The surface that our binder covered was a patch of helices and connecting loops on the Ner winged helix-turn-helix domain from Alphaproteobacteria, a DNA-binding protein. Greasy and aromatic side chains lay there beside several arginines, with a few acidic residues at one edge. The binder was a 93-residue minibinder. Both the structures and the effects I describe are a computational model's predictions, not observations, and whether any of these designs really binds is unknown.

Target sequence: MHMGMNSQKTLPTEPHERAVWVLGQLRLRGESYASISRKAGKSRFAARQAMYQPSAELERALADALEMPVHQLFPERFDGKGRRIHQERGAAA

Starting binder, our first reference: ELKYYEIIVHIDEEEENYETIIEDLIDIYEELEEDGEGEFFEYDGEEVIFLVEMDDDDFLELLELIKLIEDDIEVEQLSEKEFKELIKEYENE

Two binder helices did most of the work. On helix 1, binder L32 packed on target F45, while acidic residues faced target R27, R44 and R48. On helix 2, binder L62, L65, L68 and I69 covered target F45, Y52 and their neighbors. Each variant was compared with the reference, which changed only when a variant was predicted to beat it.

## Variant 1: E30->T and E34->D

These two helix 1 mutations, E30->T and E34->D, were expected to make little difference together, so the reference stayed. Both glutamates had formed salt bridges with target R27. Neither replacement kept a steady contact, and binder L65 also lost its packing on target Y52. Perhaps those charge pairs, at the edge of the patch, added little; the contacts alone don't settle it.

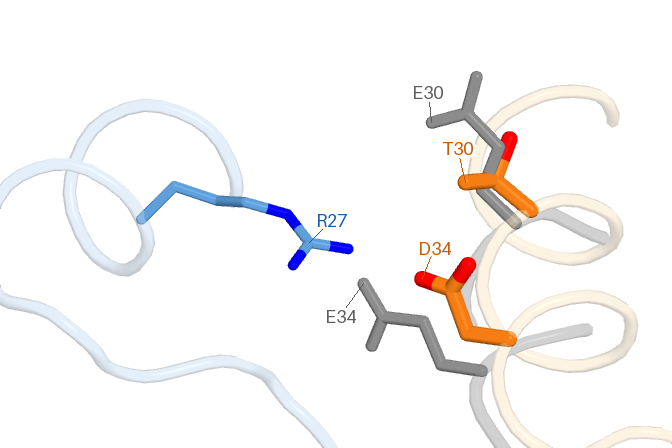
Binder E30->T and E34->D beside target R27, with old side chains in gray, new ones in orange and target residues in blue. These views use one predicted model apiece and draw its polar contacts as dashes; only those that persist from model to model count as bonds in the text.

## Variant 2: L32->Y and L68->E

With L32->Y on helix 1 and L68->E on helix 2, the variant was expected to hurt, and the reference was kept. L32 had packed on target F45; Y32 made only marginal contact with target R44. E68 still packed on target Y52 and Q53 and added an H-bond to Q53. Binder E37 lost its salt bridge with R44. The lost greasy contact with F45 may have mattered, but the two mutations were not separated.

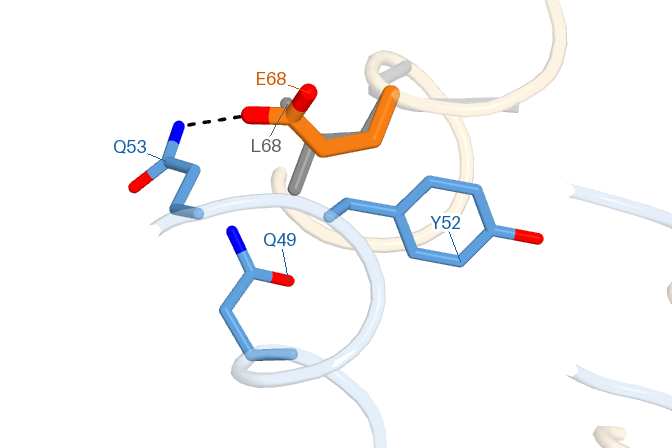
Binder L68->E near target Q49, Y52 and Q53.

## Variant 3: L32->M and L65->Y

The pair L32->M and L65->Y was expected to hurt badly. We stayed with the reference, where L32 packed on target F45, and L65 touched F45, R48, Q49 and Y52. The model gave no reliable placement for the variant, so its new contacts can't be read. One possibility is that the larger tyrosine didn't fit where L65 had been, though L32->M may share the blame.

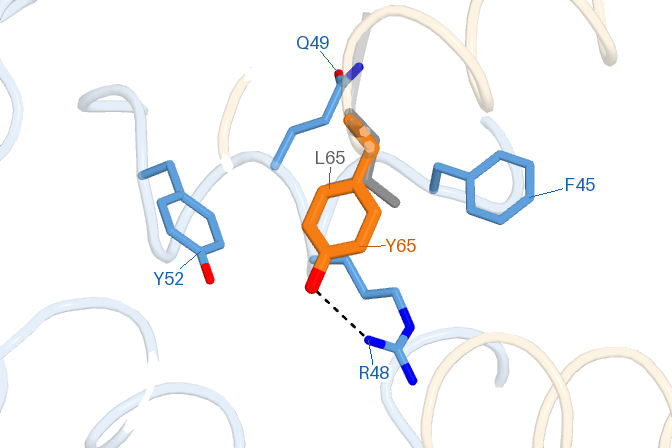
Binder L65->Y near target F45, R48, Q49 and Y52.

## Variant 4: Y29->M and E61->N

Next came Y29->M on helix 1 and E61->N on helix 2, and no real change was expected. The reference held. Residue 29 had no steady target contact before or after. N61 kept everything E61 had: an H-bond to target S43, packing on F45, and an H-bond from its own backbone to Q49. Asparagine is also polar, which may be why it could stand in for glutamate.

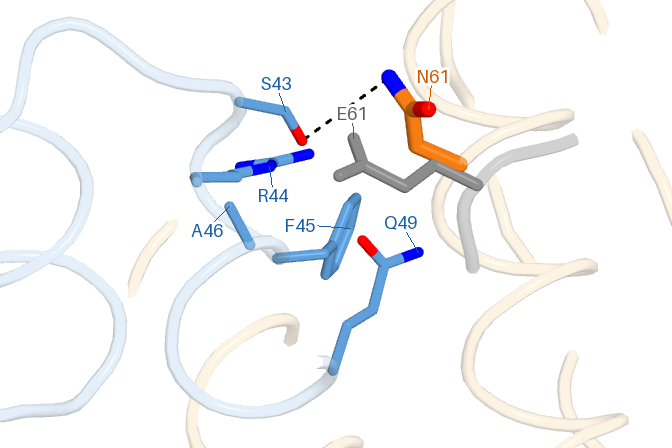
Binder E61->N near target S43, R44, F45, A46 and Q49.

## Variant 5: E53->R and E61->Q

For E53->R on strand 3 with E61->Q on helix 2, the prediction was again roughly level, and the reference was unchanged. Residue 53 touched nothing on the target in either form. Q61 kept the H-bond to target S43 and the packing on F45, but lost the backbone H-bond to Q49. As with asparagine, a polar side chain without a charge seemed sufficient here.

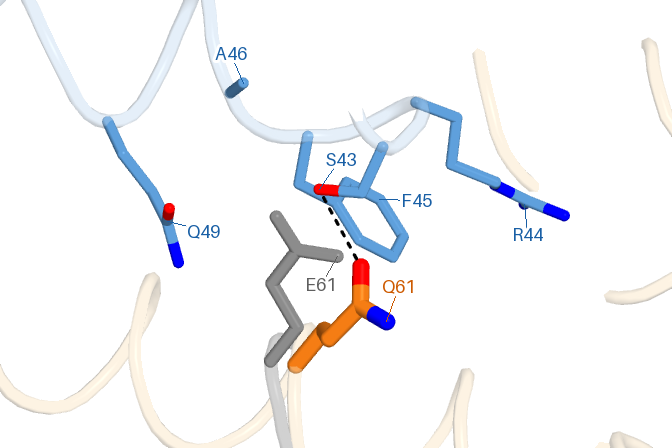
Binder E61->Q near target S43, R44, F45, A46 and Q49.

## Variant 6: I21->T and L32->Y

Combining I21->T with L32->Y, both on helix 1, was expected to hurt; the reference remained. I21 had packed on target H16, and L32 on target F45. No trustworthy pose emerged for the variant, so what the new side chains did is unknown. Both mutations put a polar group where a purely greasy side chain had been, which may have weakened the packing.

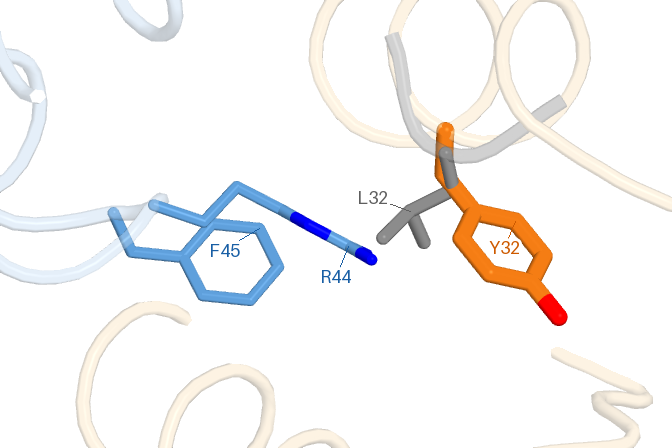
Binder L32->Y near target R44 and F45.

## Variant 7: D24->F and L65->I

D24->F on helix 1 and L65->I on helix 2 were together expected to hurt a great deal, so neither was carried forward. D24 had H-bonded to target H16 and Y52 and paired its charge with R48. Phenylalanine's side chain can do neither. L65 had packed across F45, R48, Q49 and Y52. The variant's placement was too uncertain to show which change did the damage.

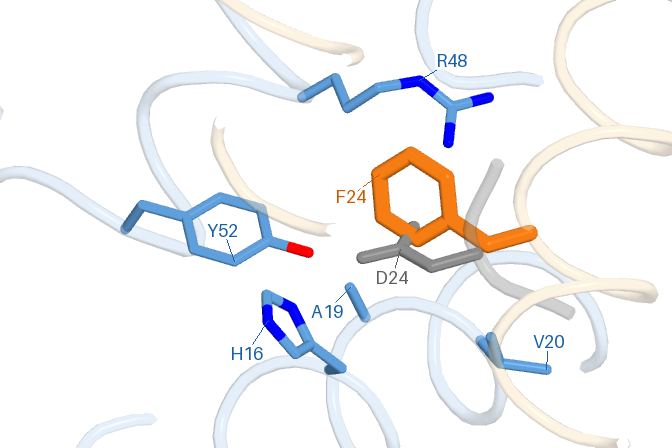
Binder D24->F near target H16, A19, V20, R48 and Y52.

## Variant 8: E31->L and L32->W

The neighboring helix 1 mutations E31->L and L32->W were expected to hurt severely, and the reference stood. E31 had formed a salt bridge with target R48 and an H-bond to the backbone of Y33; L32 had packed on F45. Leucine can't replace that charge, and tryptophan is much bulkier than leucine. Either could have contributed, but without a dependable pose we couldn't tell.

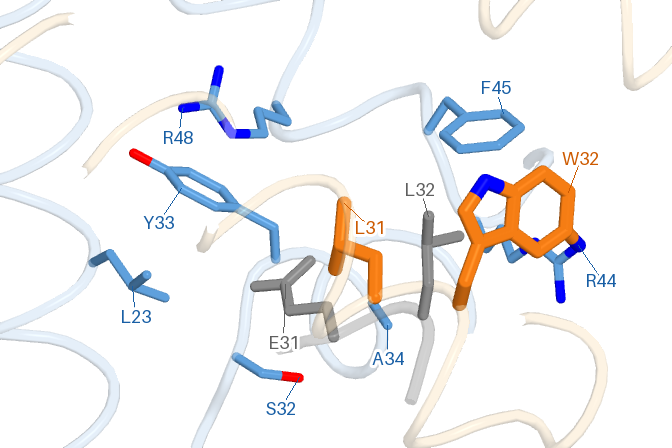
Binder E31->L and L32->W near target L23, S32, Y33, A34, R44, F45 and R48.

## Variant 9: N17->Y

N17->Y, a single mutation in the loop before helix 1, was expected neither to help nor to hurt noticeably. The reference stayed as it was. N17 had H-bonded to target E14 and packed on E14 and H16; Y17 packed only on E14. Tyrosine's larger aromatic surface may have offset the lost contacts.

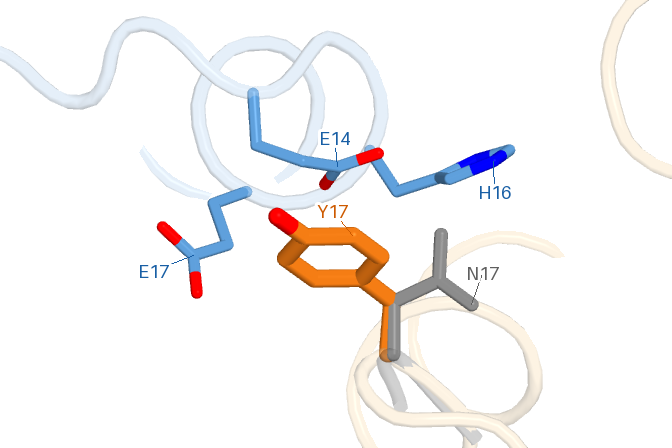
Binder N17->Y near target E14, H16 and E17.

## Variant 10: D24->N and D35->E

With D24->N and D35->E, both on helix 1, the variant was expected to help by a large margin, and it became the new reference. N24 kept an H-bond to target Y52 and made another to the backbone of H16, but the salt bridge with R48 was gone. E35 only grazed target R44, which D35 had paired with. Binder L65 also lost its contact with Y52. On paper this was a loss of contacts, so they don't explain the gain, nor do they say which mutation earned it.

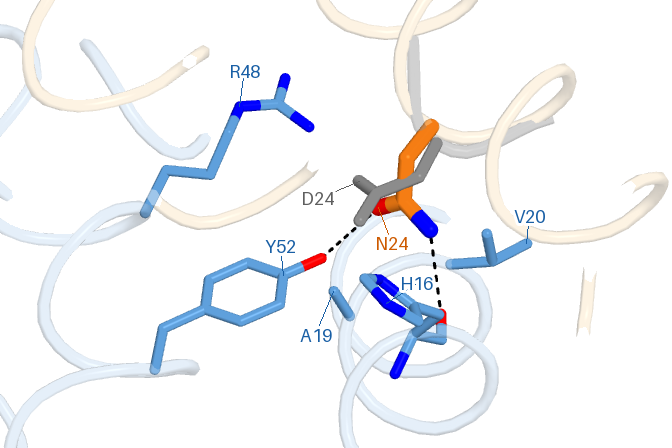
Binder D24->N near target H16, A19, V20, R48 and Y52.

## Variant 11: L65->V

Now L65->V was tried alone on helix 2, and it was expected to leave binding about where it was. The reference, carrying N24 and E35, was retained. V65 packed on target F45, R48 and Q49, just as L65 had. Valine is smaller but still greasy, which probably explains why the swap was tolerated.

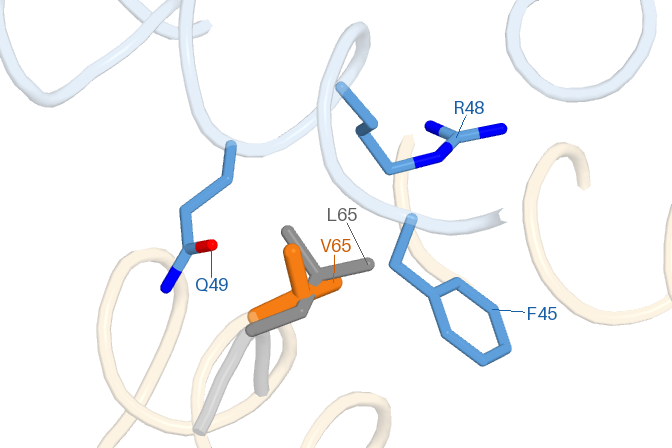
Binder L65->V near target F45, R48 and Q49.

## Variant 12: I21->V and E23->Y

I21->V and E23->Y, two more helix 1 mutations, were expected to hurt, so we kept the reference. V21 still packed on target H16, and residue 23 made only slight contact with target V20 in either form. Binder I69 gained a backbone H-bond to H16, while binder N24 lost its H-bond to Y52. That loss may have counted, but these mixed changes don't fully explain the result.

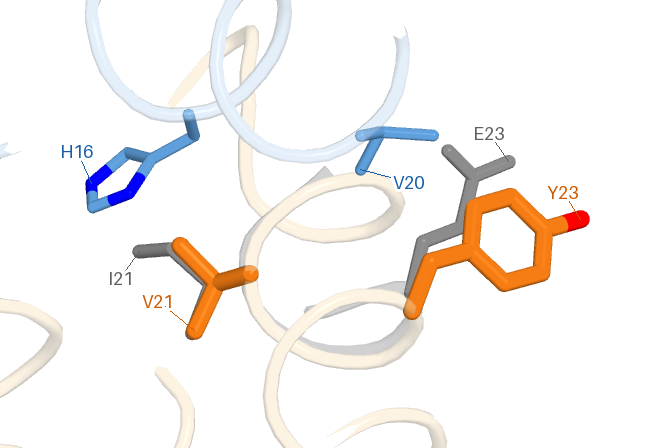
Binder I21->V and E23->Y near target H16 and V20.

## Variant 13: E34->R and L62->Y

Pairing E34->R on helix 1 with L62->Y on helix 2 was expected to hurt, and the reference didn't move. R34 placed a positive charge close to target R27, also positive, and that repulsion is a plausible cost. Binder D27 did gain a salt bridge with R27. Y62 still packed on target F45, as L62 had, though its own effect can't be separated.

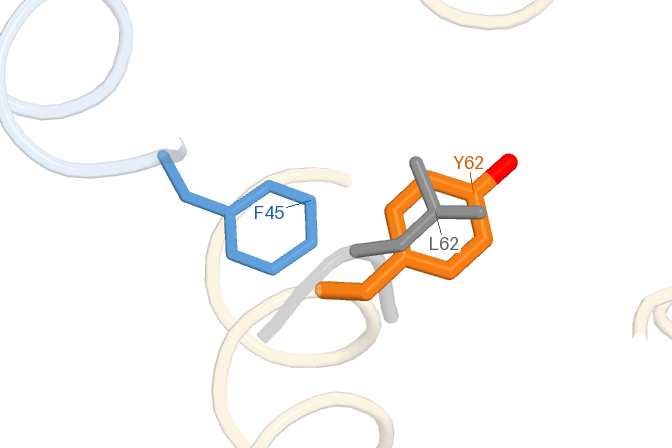
Binder L62->Y near target F45.

## Variant 14: N17->Y

N17->Y came back, this time on the reference with N24 and E35. Here it was expected to help, and Y17 was carried forward. N17 had H-bonded to target E14 and packed on it; Y17 packed on both E14 and E17. Binder N24 lost its H-bond to Y52. The broader aromatic contact may have outweighed that loss, and the different surroundings may be why the same mutation had looked neutral before.

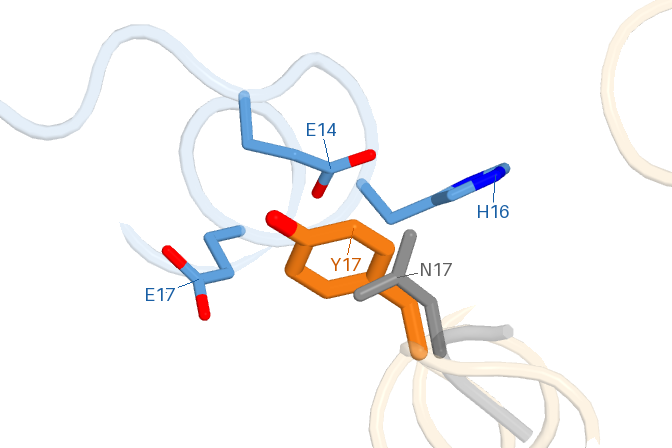
Binder N17->Y, on the updated reference, near target E14, H16 and E17.

## Variant 15: E37->Q and I69->Q

E37->Q in the loop after helix 1 and I69->Q on helix 2 were expected to hurt badly as a pair; the reference with Y17 stayed. Q37 replaced a salt bridge to target R44 with an H-bond and packing. Q69 replaced packing on H16 and Y52 with H-bonds to both. Binder E64 gained an H-bond to Q49, while L65 lost its contact there. Giving up a greasy side chain at 69 may have cost more than the new H-bonds returned.

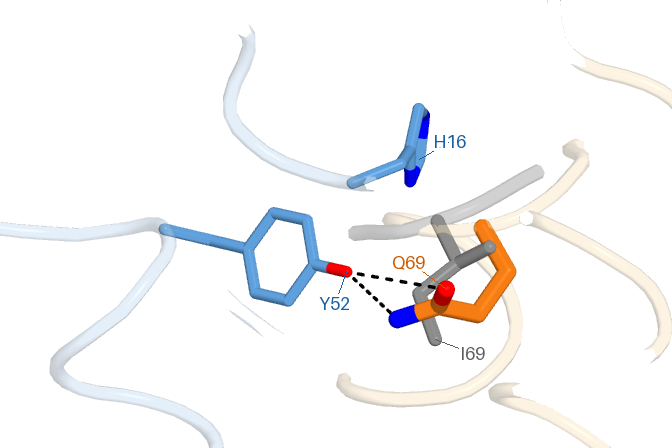
Binder I69->Q near target H16 and Y52.

## Variant 16: Y5->F and T20->Y

Y5->F on strand 1 and T20->Y on helix 1 were together expected to help, and both entered the reference. Residue 5 had no steady target contact in either form. Y20 kept T20's packing on target H16 and E17 and extended it to target V20. Binder N24 regained its H-bond to Y52, though Y17 lost its contact with E17. The larger aromatic at 20 is the likelier contributor, but Y5->F was never tested alone.

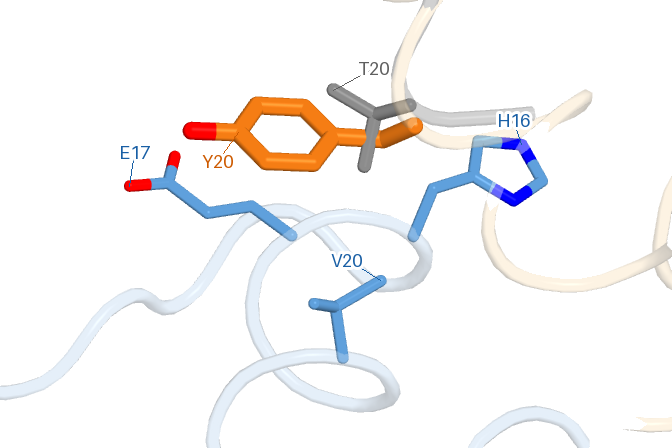
Binder T20->Y near target H16, E17 and V20.

## Variant 17: E37->D

For E37->D alone, the expected effect was negligible, and the reference was left in place. D37 kept the salt bridge with target R44. Binder E31 gained an H-bond to the backbone of A34, and E35 a salt bridge with R38. The retained negative charge probably made the shorter side chain acceptable; the extra contacts brought no clear benefit.

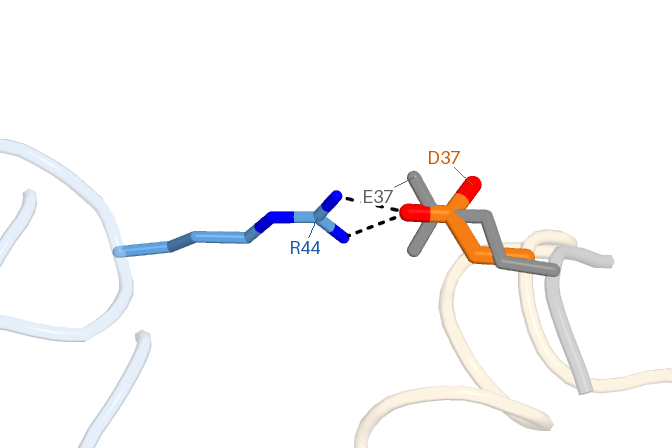
Binder E37->D near target R44.

## Variant 18: I69->V

I69->V, another single mutation, was expected to change almost nothing, so I69 remained. Isoleucine had packed on target H16 and Y52; valine packed only on Y52. Keeping a greasy side chain against that aromatic ring may have been enough.

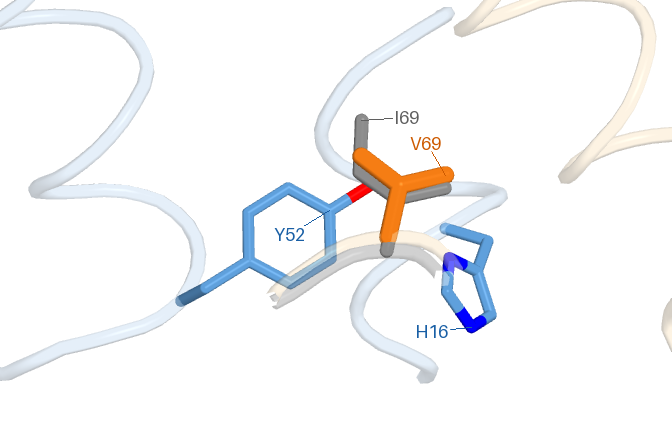
Binder I69->V near target H16 and Y52.

## Variant 19: E42->K and D58->E

E42->K on strand 2 and D58->E on helix 2 were expected to be neutral together, and the reference stood. Residue 42 didn't contact the target in either form. E58 kept D58's salt bridge with target R44, consistent with the two acids sharing the same charge.

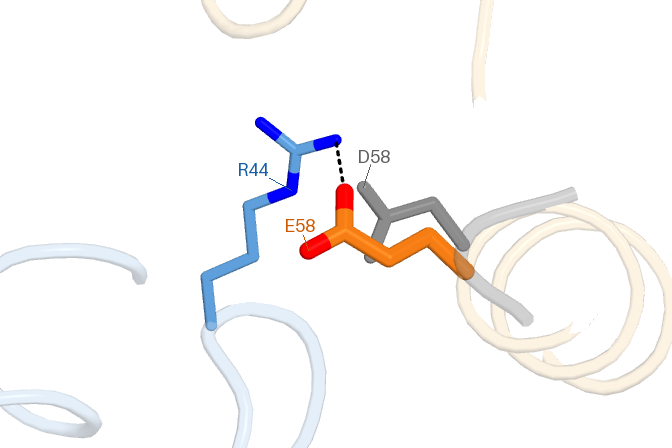
Binder D58->E near target R44.

## What this target wants

The best design was therefore the reference set by Y5->F and T20->Y, which also carried N17->Y, D24->N and D35->E. It was predicted to bind far better than the starting binder.

Best binder: ELKYFEIIVHIDEEEEYYEYIIENLIDIYEELEEEGEGEFFEYDGEEVIFLVEMDDDDFLELLELIKLIEDDIEVEQLSEKEFKELIKEYENE

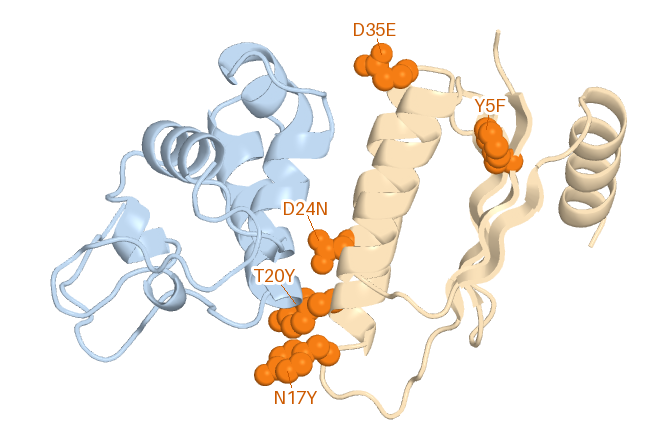
The whole complex, with the target in pale blue, the binder in pale orange, and side chains that differ from the starting binder shown as orange spheres.

The predictions favored a greasy center. Binder L32, L62 and L65 packed on target F45, and L68 and I69 on Y52. Keep leucine at 32: tyrosine, methionine and tryptophan all appeared in variants expected to hurt, though always with a partner mutation. Valine was tolerated at 65 and 69, while Y65, I65 and Q69 occurred only in pairs that did badly.

Around that center, the target's arginines suited acidic partners: binder E31 for R48, and E37 and D58 for R44. Aspartate worked as well as glutamate at 37. Near R27, losing two glutamates together looked harmless, but adding an arginine at 34 is best avoided, with the caveat that L62->Y came with it. Position 61 accepted glutamate, asparagine or glutamine.

At the edge near target E14, H16, E17 and V20, the predictions favored tyrosine at 17, once the reference had changed, and probably at 20. Asparagine at 24 belonged to the most helpful pair, but its separate share is unknown. The lesson is to protect the greasy core, match the arginines with acids, and spend aromatics at the edge, without expecting a longer contact list to mean a better binder.